User: The target is a DUF7674 domain-containing protein from Planctomycetia.

Target sequence: MSAGREEFLSRLAANFPDVVAGFGPYSAGLLHCEVGDFRQATERAMDNGRLWEAERHFRLVAELLAVAGPELRNALEISYLEDLALGEFTPRGTEPCGSGCHGN

Starting nanobody, numbered sequentially along the chain: QVQLVESGGGLVQAGGSLRLSCAASRRTFRLFIVAWFRQAPGKEREFVAKISRNGGSTTYGDSVKGRFTISRDNAEYLVYLQMDSLKPEDTAVYYCAAALMDFGPGDQDAIHYWGQGTQVTVSS

The predicted pose of the binder on its target:
Amino acid sequence: MSAGREEFLSRLAANFPDVVAGFGPYSAGLLHCEVGDFRQATERAMDNGRLWEAERHFRLVAELLAVAGPELRNALEISYLEDLALGEFTPRGTEPCGSGCHGN
Amino acid sequence: QVQLVESGGGLVQAGGSLRLSCAASRRTFRLFIVAWFRQAPGKEREFVAKISRNGGSTTYGDSVKGRFTISRDNAEYLVYLQMDSLKPEDTAVYYCAAALMDFGPGDQDAIHYWGQGTQVTVSS
């Protein structure tokens, strides 16, 4: 009954197809990278004043956390929530993803 | 994993004051709507107060309105509950709680993270 990568991608594609279309060329199949790309889309929405869109992203994350299995929960916590920049103390985008995505 | 740790509980005389703190282990704390709940022995967990992500909106339970103040310091990843004019009926374990989306006072299923709680005892 727990949600994993397939459910995450299915729901992301249904609600935010442009986000999925914009995934980096090496993200496919790597859950932490895919979640990280989603996080970056949220950061762009916030930077561009599209706070309504960012709230829709948060809603999906909240819904997924309620049903996530361990792998998806870990990716959402580490590659989405922990890395999400709000700009208050660290301007958004000042710590780019280095040579790779977070491991699982 | 996000961890919430409450502190500042203790024993206080009726009419006195206490300030509770909720600290988070991660900077993601700034993303959360944060709330305080309390539970007295034999009673259901009760909503006390909540504060929006940026601190601009606060909501209080009817039994504490006017006596308790919730605030946050996003620079230090802290949320506070200032409790003034304390009464014996405020005696409870107080829990810090965090959610990504707004919720009604009775909608505890929306809470993603709970602290372990801190005891507040108000003597008459």
């Amino acid at each position: 009954m727990s949600a994993g990568r397939e459910e995450f991608l299915s729901r992301l594609a249904a609600n935010f197809p442009d986000v999925v279309a914009g995934f980096g060329p090496y993200s496919a199949g790597l859950l932490h990278c895919e979640v990280g790309d989603f996080r970056q889309a949220t950061e762009r929405a916030m930077d561009n004043g599209r706070l309504w869109e960012a709230e829709r992203h948060f809603r999906l994350v909240a819904e997924l956390l309620a049903v996530a299995g361990p792998e998806l929960r870990n990716a959402l916590e580490i590659s989405y929530l922990e890395d999400l920049a709000l700009g208050e103390f660290t301007p958004r985008g000042t710590e780019p993803c280095g040579s790779g995505c977070h491991g699982n | 994993q996000v961890q919430l740790v409450e502190s500042g509980g203790g024993l206080v005389q009726a009419g006195g004051s206490l300030r509770l703190s909720c600290a988070a282990s991660r900077r993601t704390f700034r993303l959360f709507i944060v709330a305080w709940f309390r539970q007295a022995p034999g009673k259901e967990r009760e909503f006390v107060a909540k504060i929006s992500r940026n601190g601009g909106s606060t909501t209080y339970g009817d039994s504490v309105k006017g006596r308790f103040t919730i605030s946050r310091d996003n620079a230090e990843y802290l949320v506070y509950l200032q409790m003034d004019s304390l009464k014996p009926e405020d005696t409870a374990v107080y829990y810090c709680a965090a959610a990504l989306m707004d919720f009604g006072p009775g909608d505890q299923d929306a809470i993603h993270y709970w602290g372990q709680g801190t005891q507040v005892t108000v003597s008459s």

Every structure and change in binding here is predicted, not measured.

Consider R30I+L31F+L100R in the binder. Does it raise, lower, or preserve binding?

Model: It lowers predicted binding. The swaps remove a positive charge and add a ring in CDR1, and put a charge in CDR3. Neither this variant nor the start can be placed reliably on the target, so contacts cannot explain the decline.

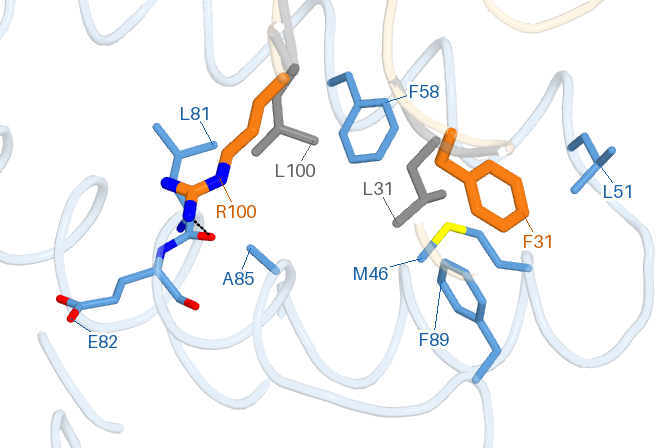
L31F+L100R near target Phe58 and Leu81, with the old binder overlaid on the new pose, old side chains gray, new ones orange and target residues blue. These views use one predicted model apiece and draw its polar contacts as dashes; some don't hold up in repeat predictions, and the text doesn't count them.

User: Would F32L+L100A+Y113D be a step backward?

Model: Yes, modelled binding worsens. All three swaps shrink side chains, possibly leaving less nonpolar surface to bury, but there is still no trustworthy pose to check that against.

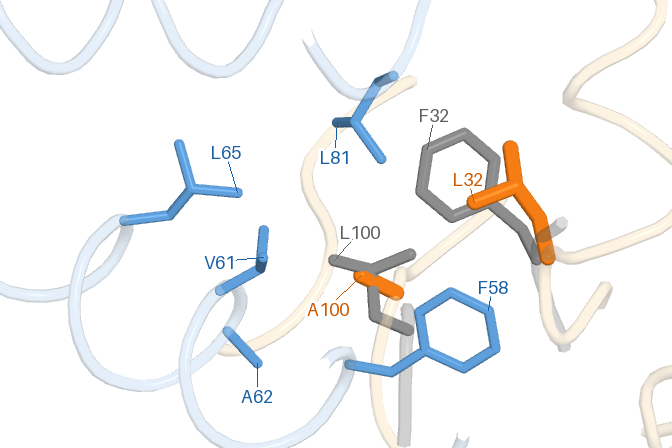
F32L+L100A near target Phe58, Val61 and Leu81.

User: If R26H+R27I+H112W were made, would binding suffer?

Model: Yes, it is expected to suffer. CDR1 loses two arginines and CDR3 gains a bulky indole. The placement remains unresolved, and the start is still the best design so far.

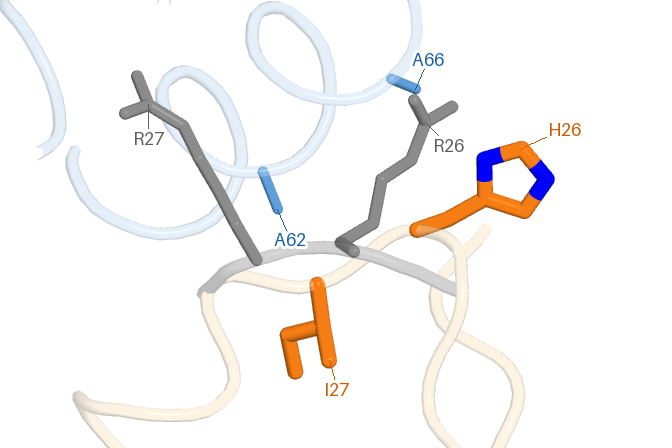
R26H+R27I near target Ala62 and Ala66, with the old binder overlaid on the new pose.

User: Does Q108L+D109E+H112N improve binding, or is it a liability?

Model: It improves predicted binding, and all three CDR3 swaps carry forward. A well-defined pose emerges, with binder Asn112 hydrogen-bonding to the backbone of Ala62 in a target helix. Binder Leu108 and Glu109 make no consistent contact. A small amide suits backbone bonding, but this variant doesn't isolate its contribution.

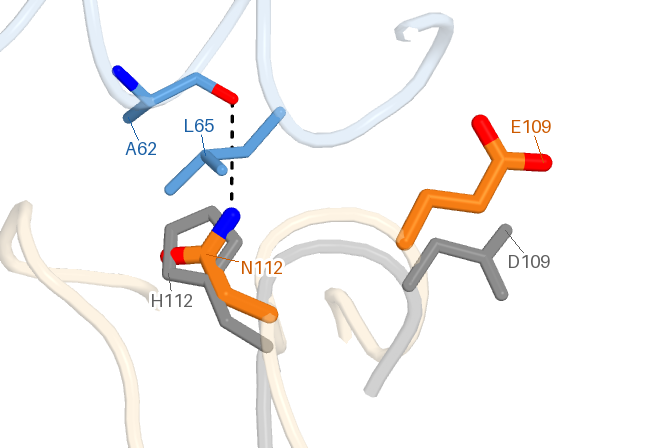
D109E+H112N with target Ala62 and Leu65.

User: Tell me whether L100I+Y113R binds better or worse than the best design so far.

Model: Far worse, by prediction. Binder Leu100 sits against target Val61, Ala62 and Leu81, while binder Tyr113 rests on target Glu77 and hydrogen-bonds to it. With the swaps, the pose becomes uncertain. Isoleucine's earlier branch may fit the nonpolar patch poorly, or arginine may be no substitute for the ring, despite its complementary charge.

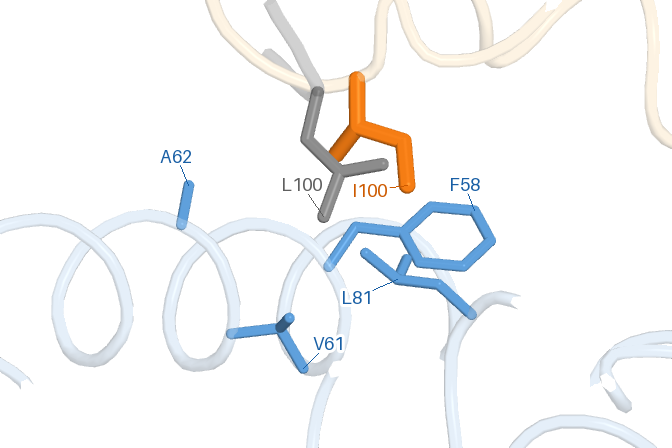
L100I near target Val61, Ala62 and Leu81.

User: Would the R26Y+L31M+Y113D variant bind more weakly or more strongly?

Model: Much more weakly, the prediction says. Beforehand, binder Arg26 forms a salt bridge with target Glu82, and binder Leu31 nestles against target Leu81, Leu84 and Ala85. Afterward, no dependable placement remains. Tyrosine cannot keep the salt bridge, and the new aspartate could repel target Glu77.

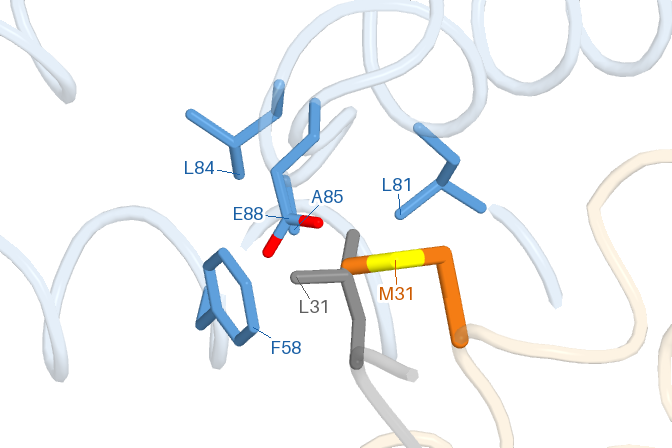
L31M near target Leu81, Leu84 and Ala85.

User: Consider R26K+L31I+F32Y. Does it raise, lower, or preserve binding?

Model: It lowers computed binding sharply, leaving the pose in doubt. These CDR1 swaps are conservative: lysine keeps the charge, isoleucine stays nonpolar, and tyrosine adds a hydroxyl to binder Phe32, which only grazes target Leu81. The loss suggests that exact shape matters somewhere in this loop.

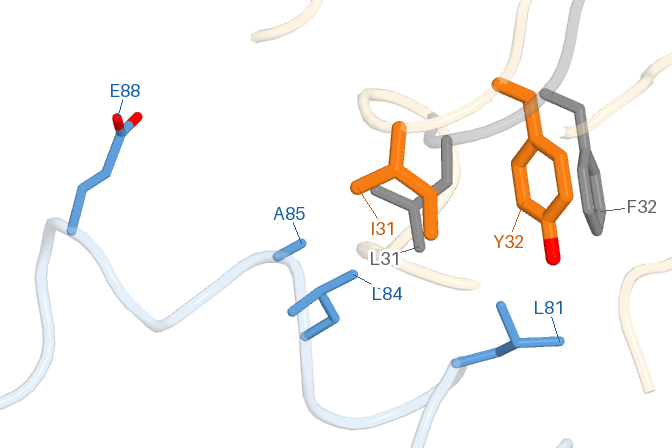
L31I+F32Y near target Leu81, Leu84 and Ala85.

User: Would L31Q+L100F+Y113R be a step backward?

Model: Yes, predicted binding worsens greatly, with no clear docking position. Binder Leu31 and Leu100 both touch target Leu81, so making one polar and the other bulkier may spoil a shared hydrophobic cluster. The tyrosine that bonds to target Glu77 goes too.

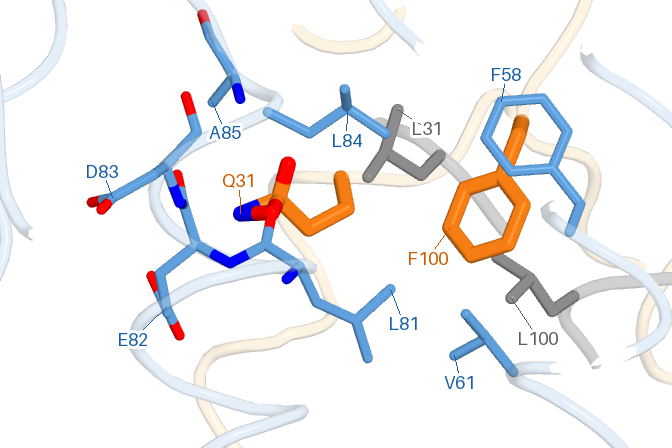
L31Q+L100F near target Phe58, Val61 and Leu81.

User: If L31K+R53T+Y113R were made, would binding suffer?

Model: Yes, modelled binding suffers badly. Binder Arg53, in CDR2, lies against target Phe58, which threonine may be too short to reach. Lysine brings charge to a nonpolar contact, and binder Tyr113 is lost again. Without a reliable new pose, any of these could be responsible.

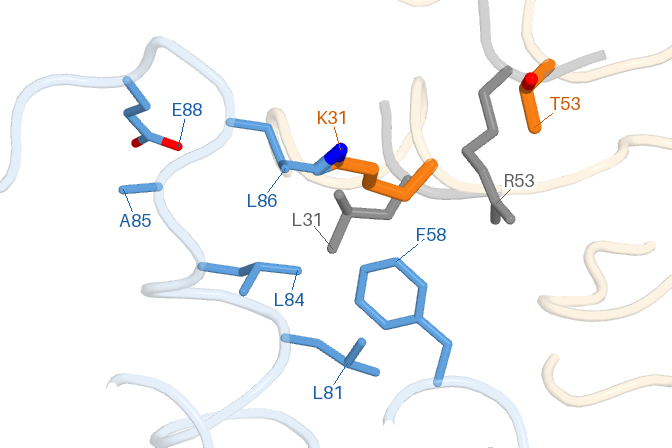
L31K+R53T near target Phe58, Leu81 and Leu84.

User: Does R27Y+R30W improve binding, or is it a liability?

Model: It's a predicted liability. Binder Arg27 pairs with target Glu82 and touches target Ala85 and Leu86, while binder Arg30 leans on target Phe89. The aromatic replacements have no settled placement, perhaps because this stretch needs arginine's charge or flexibility.

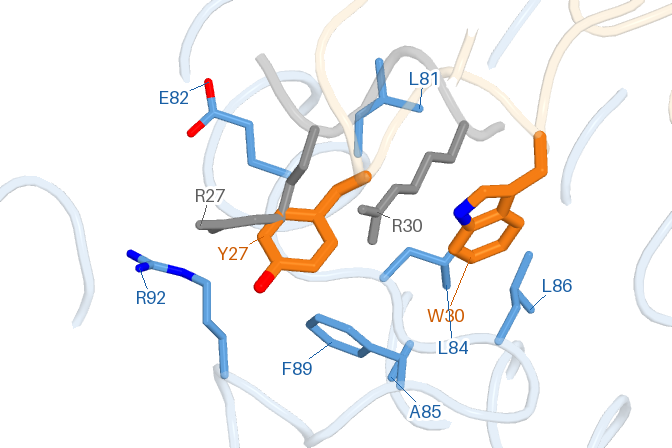
R27Y+R30W near target Glu82, Leu86 and Phe89.

User: Tell me whether R30G+L31F+N112S leaves binding better or worse.

Model: Far worse, as computed, and the pose is unclear. Glycine removes the side chain touching target Phe89, phenylalanine may crowd the patch around target Leu84, and serine may fall short of the backbone of target Ala62.

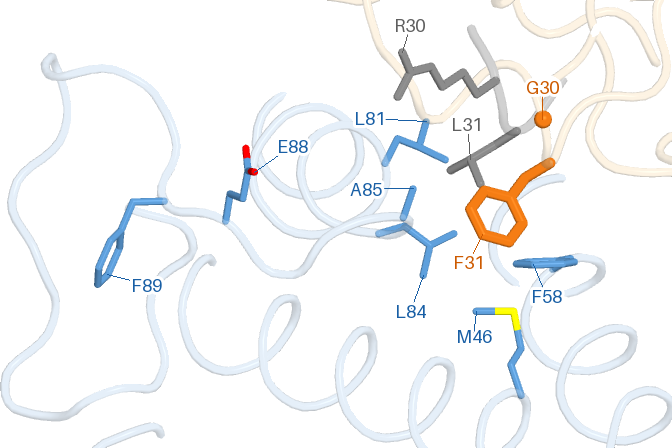
R30G+L31F near target Leu84, Ala85 and Phe89.

User: Would the T28I+M101L variant bind more weakly or more strongly?

Model: More strongly, by prediction, so it becomes the best design so far. In CDR1, binder Thr28 touches target Leu81 and Glu82, whereas isoleucine meets target Glu77 and Leu81. In CDR3, binder Met101 touches target Phe58 and Arg59, whereas leucine meets target Arg59, Ala62 and Thr94.

Extra nonpolar surface beside target Leu81 may help, though the swaps aren't tested separately. The gain comes despite binder Arg27 losing contact with target Ala85, and binder Leu31 with target Leu84.

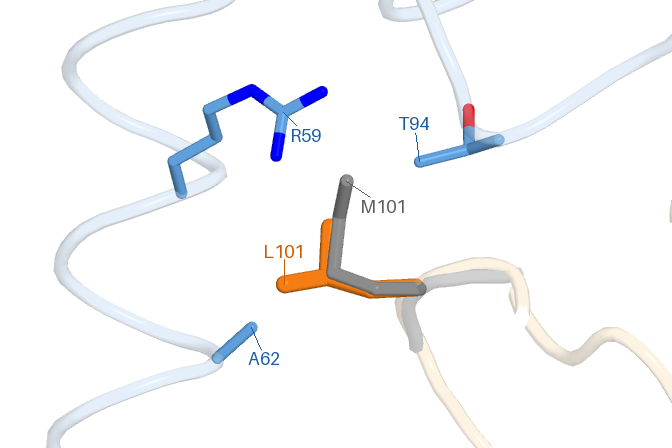
M101L near target Arg59, Ala62 and Thr94, with the old binder overlaid on the new pose.

User: Consider F29L+L101M+N112H. Does it raise, lower, or preserve binding?

Model: It lowers expected binding, and the binder docks differently. Binder position 29, in CDR1, has no lasting contact either way, and the restored methionine returns to target Phe58 and Arg59. Binder Asn112 by now only brushes target Ala62, Leu65, Ala66 and Arg73, while histidine sits against target Leu81 instead. That relocation may reflect a less favorable arrangement.

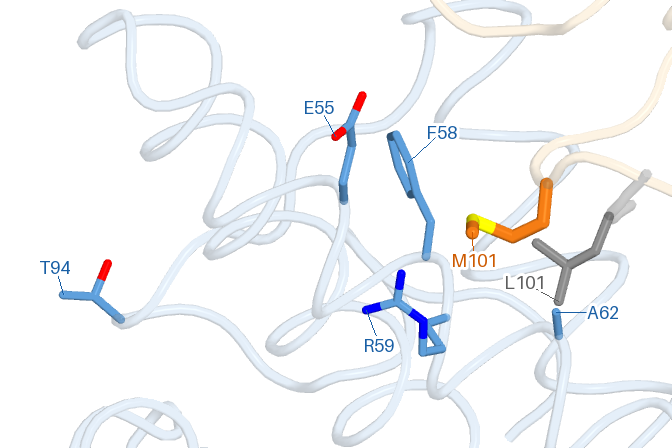
L101M near target Phe58, Arg59 and Ala62.

User: Would F29L+A99G+L101M be a step backward?

Model: No, it is a large predicted step forward, and all three swaps are kept. Binder Met101 again meets target Phe58 and Arg59, while binder positions 29 and 99 make no stable contact before or after.

The pose shifts. Binder Gln1 gains packing against target Arg73, and binder Arg26 against target Ile78 and Glu82. Binder Arg27, Leu100 and Tyr113 lose packing against target Glu82, Ala62 and Glu77, respectively.

The previous variant shares F29L+L101M, so the difference between them lies in adding A99G, keeping binder Asn112, or both. Glycine may let CDR3 settle into a better shape.

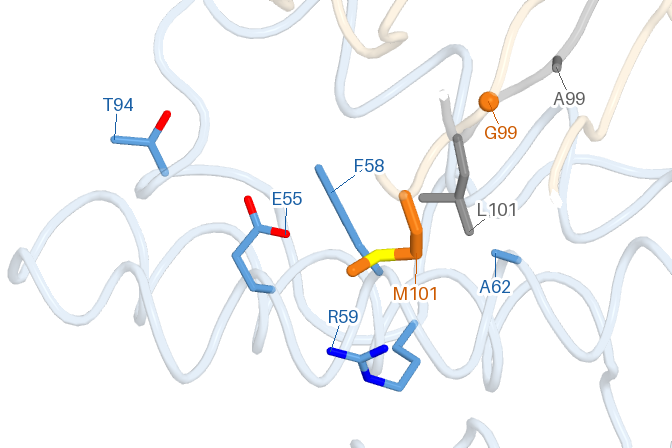
A99G+L101M with target Phe58, Arg59 and Ala62.

User: If R30Y+N112M were made, would binding suffer?

Model: Yes, predicted binding suffers heavily. Binder Arg30 now forms a salt bridge with target Glu88 and hydrogen-bonds to the backbone of target Leu84 and Ala85. Binder Asn112 bonds to the backbone of target Ala62. Tyrosine and methionine probably cannot reproduce this polar network, and the variant has no convincing pose.

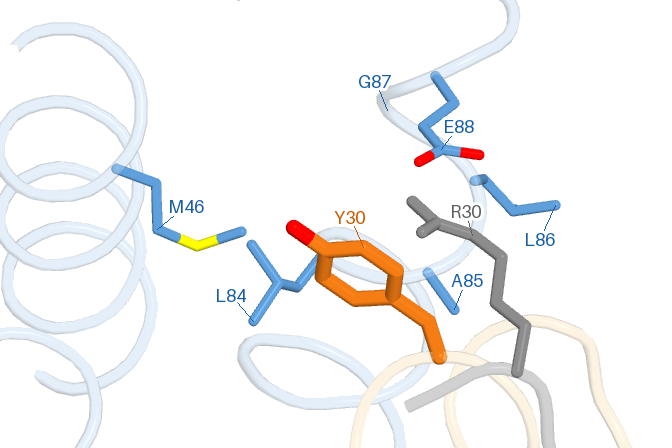
R30Y near target Leu84, Ala85 and Glu88, with the variant overlaid on the earlier pose.

User: Does L31N+N112V+Y113N improve binding, or is it a liability?

Model: It's a severe liability in the prediction. Binder Asn31 touches target Leu84 and bonds to its backbone, but lacks leucine's contacts with target Leu81 and Ala85. Binder Val112 loses the bond to target Ala62 and merely skims target Leu81 and Ala85, while binder Asn113 doesn't hold target Glu77.

The pose also shifts, breaking binder Arg26's salt bridge and binder Arg30's bond to target Ala85. The new hydrogen bond apparently cannot repay these losses.

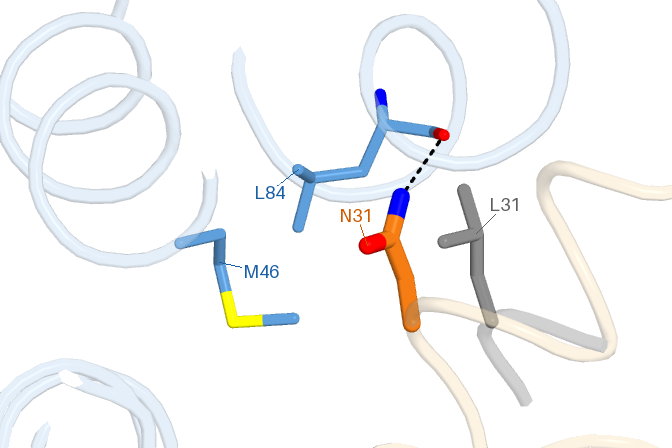
L31N near target Met46 and Leu84, with the old binder overlaid on the new pose.

User: Which design is best overall?

Model: The one carrying T28I+F29L+A99G+Q108L+D109E+H112N, with binder Met101 restored. It is predicted to bind far better than the start, through a confidently modelled interface.

Final sequence: QVQLVESGGGLVQAGGSLRLSCAASRRILRLFIVAWFRQAPGKEREFVAKISRNGGSTTYGDSVKGRFTISRDNAEYLVYLQMDSLKPEDTAVYYCAAGLMDFGPGDLEAINYWGQGTQVTVSS

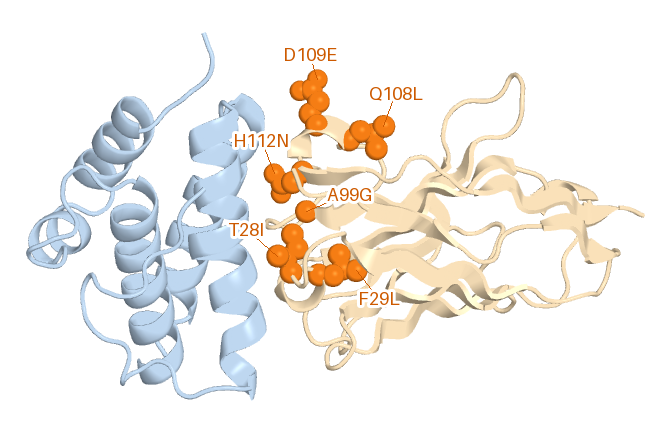
The final complex, with the target pale blue, the binder pale orange and side chains that differ from the start as orange spheres.

User: What does this target want from a binder?

Model: The predictions favor a nonpolar center laid across the target's helices. Binder Ile28, Leu31, Phe32 and Leu100 gather around target Leu81, while binder Leu100 and Met101 cover target Phe58.

Around that center, they favor arginines facing acids: binder Arg26, Arg30 and Arg53 pair with target Glu82, Glu88 and Glu55, respectively. Hydrogen bonds complete the rim, from binder Asn112 to the backbone of target Ala62, binder Tyr113 to target Glu77, and binder framework Tyr77 to the backbone of target Ala85. Binder Gly99 may help indirectly.

They argue against removing the CDR1 arginines, replacing binder Asn112 or Tyr113, or changing the shape or polarity of binder Leu31 and Leu100, even to isoleucine. Since every variant combines swaps, these preferences are inferred from recurring patterns rather than established one residue at a time.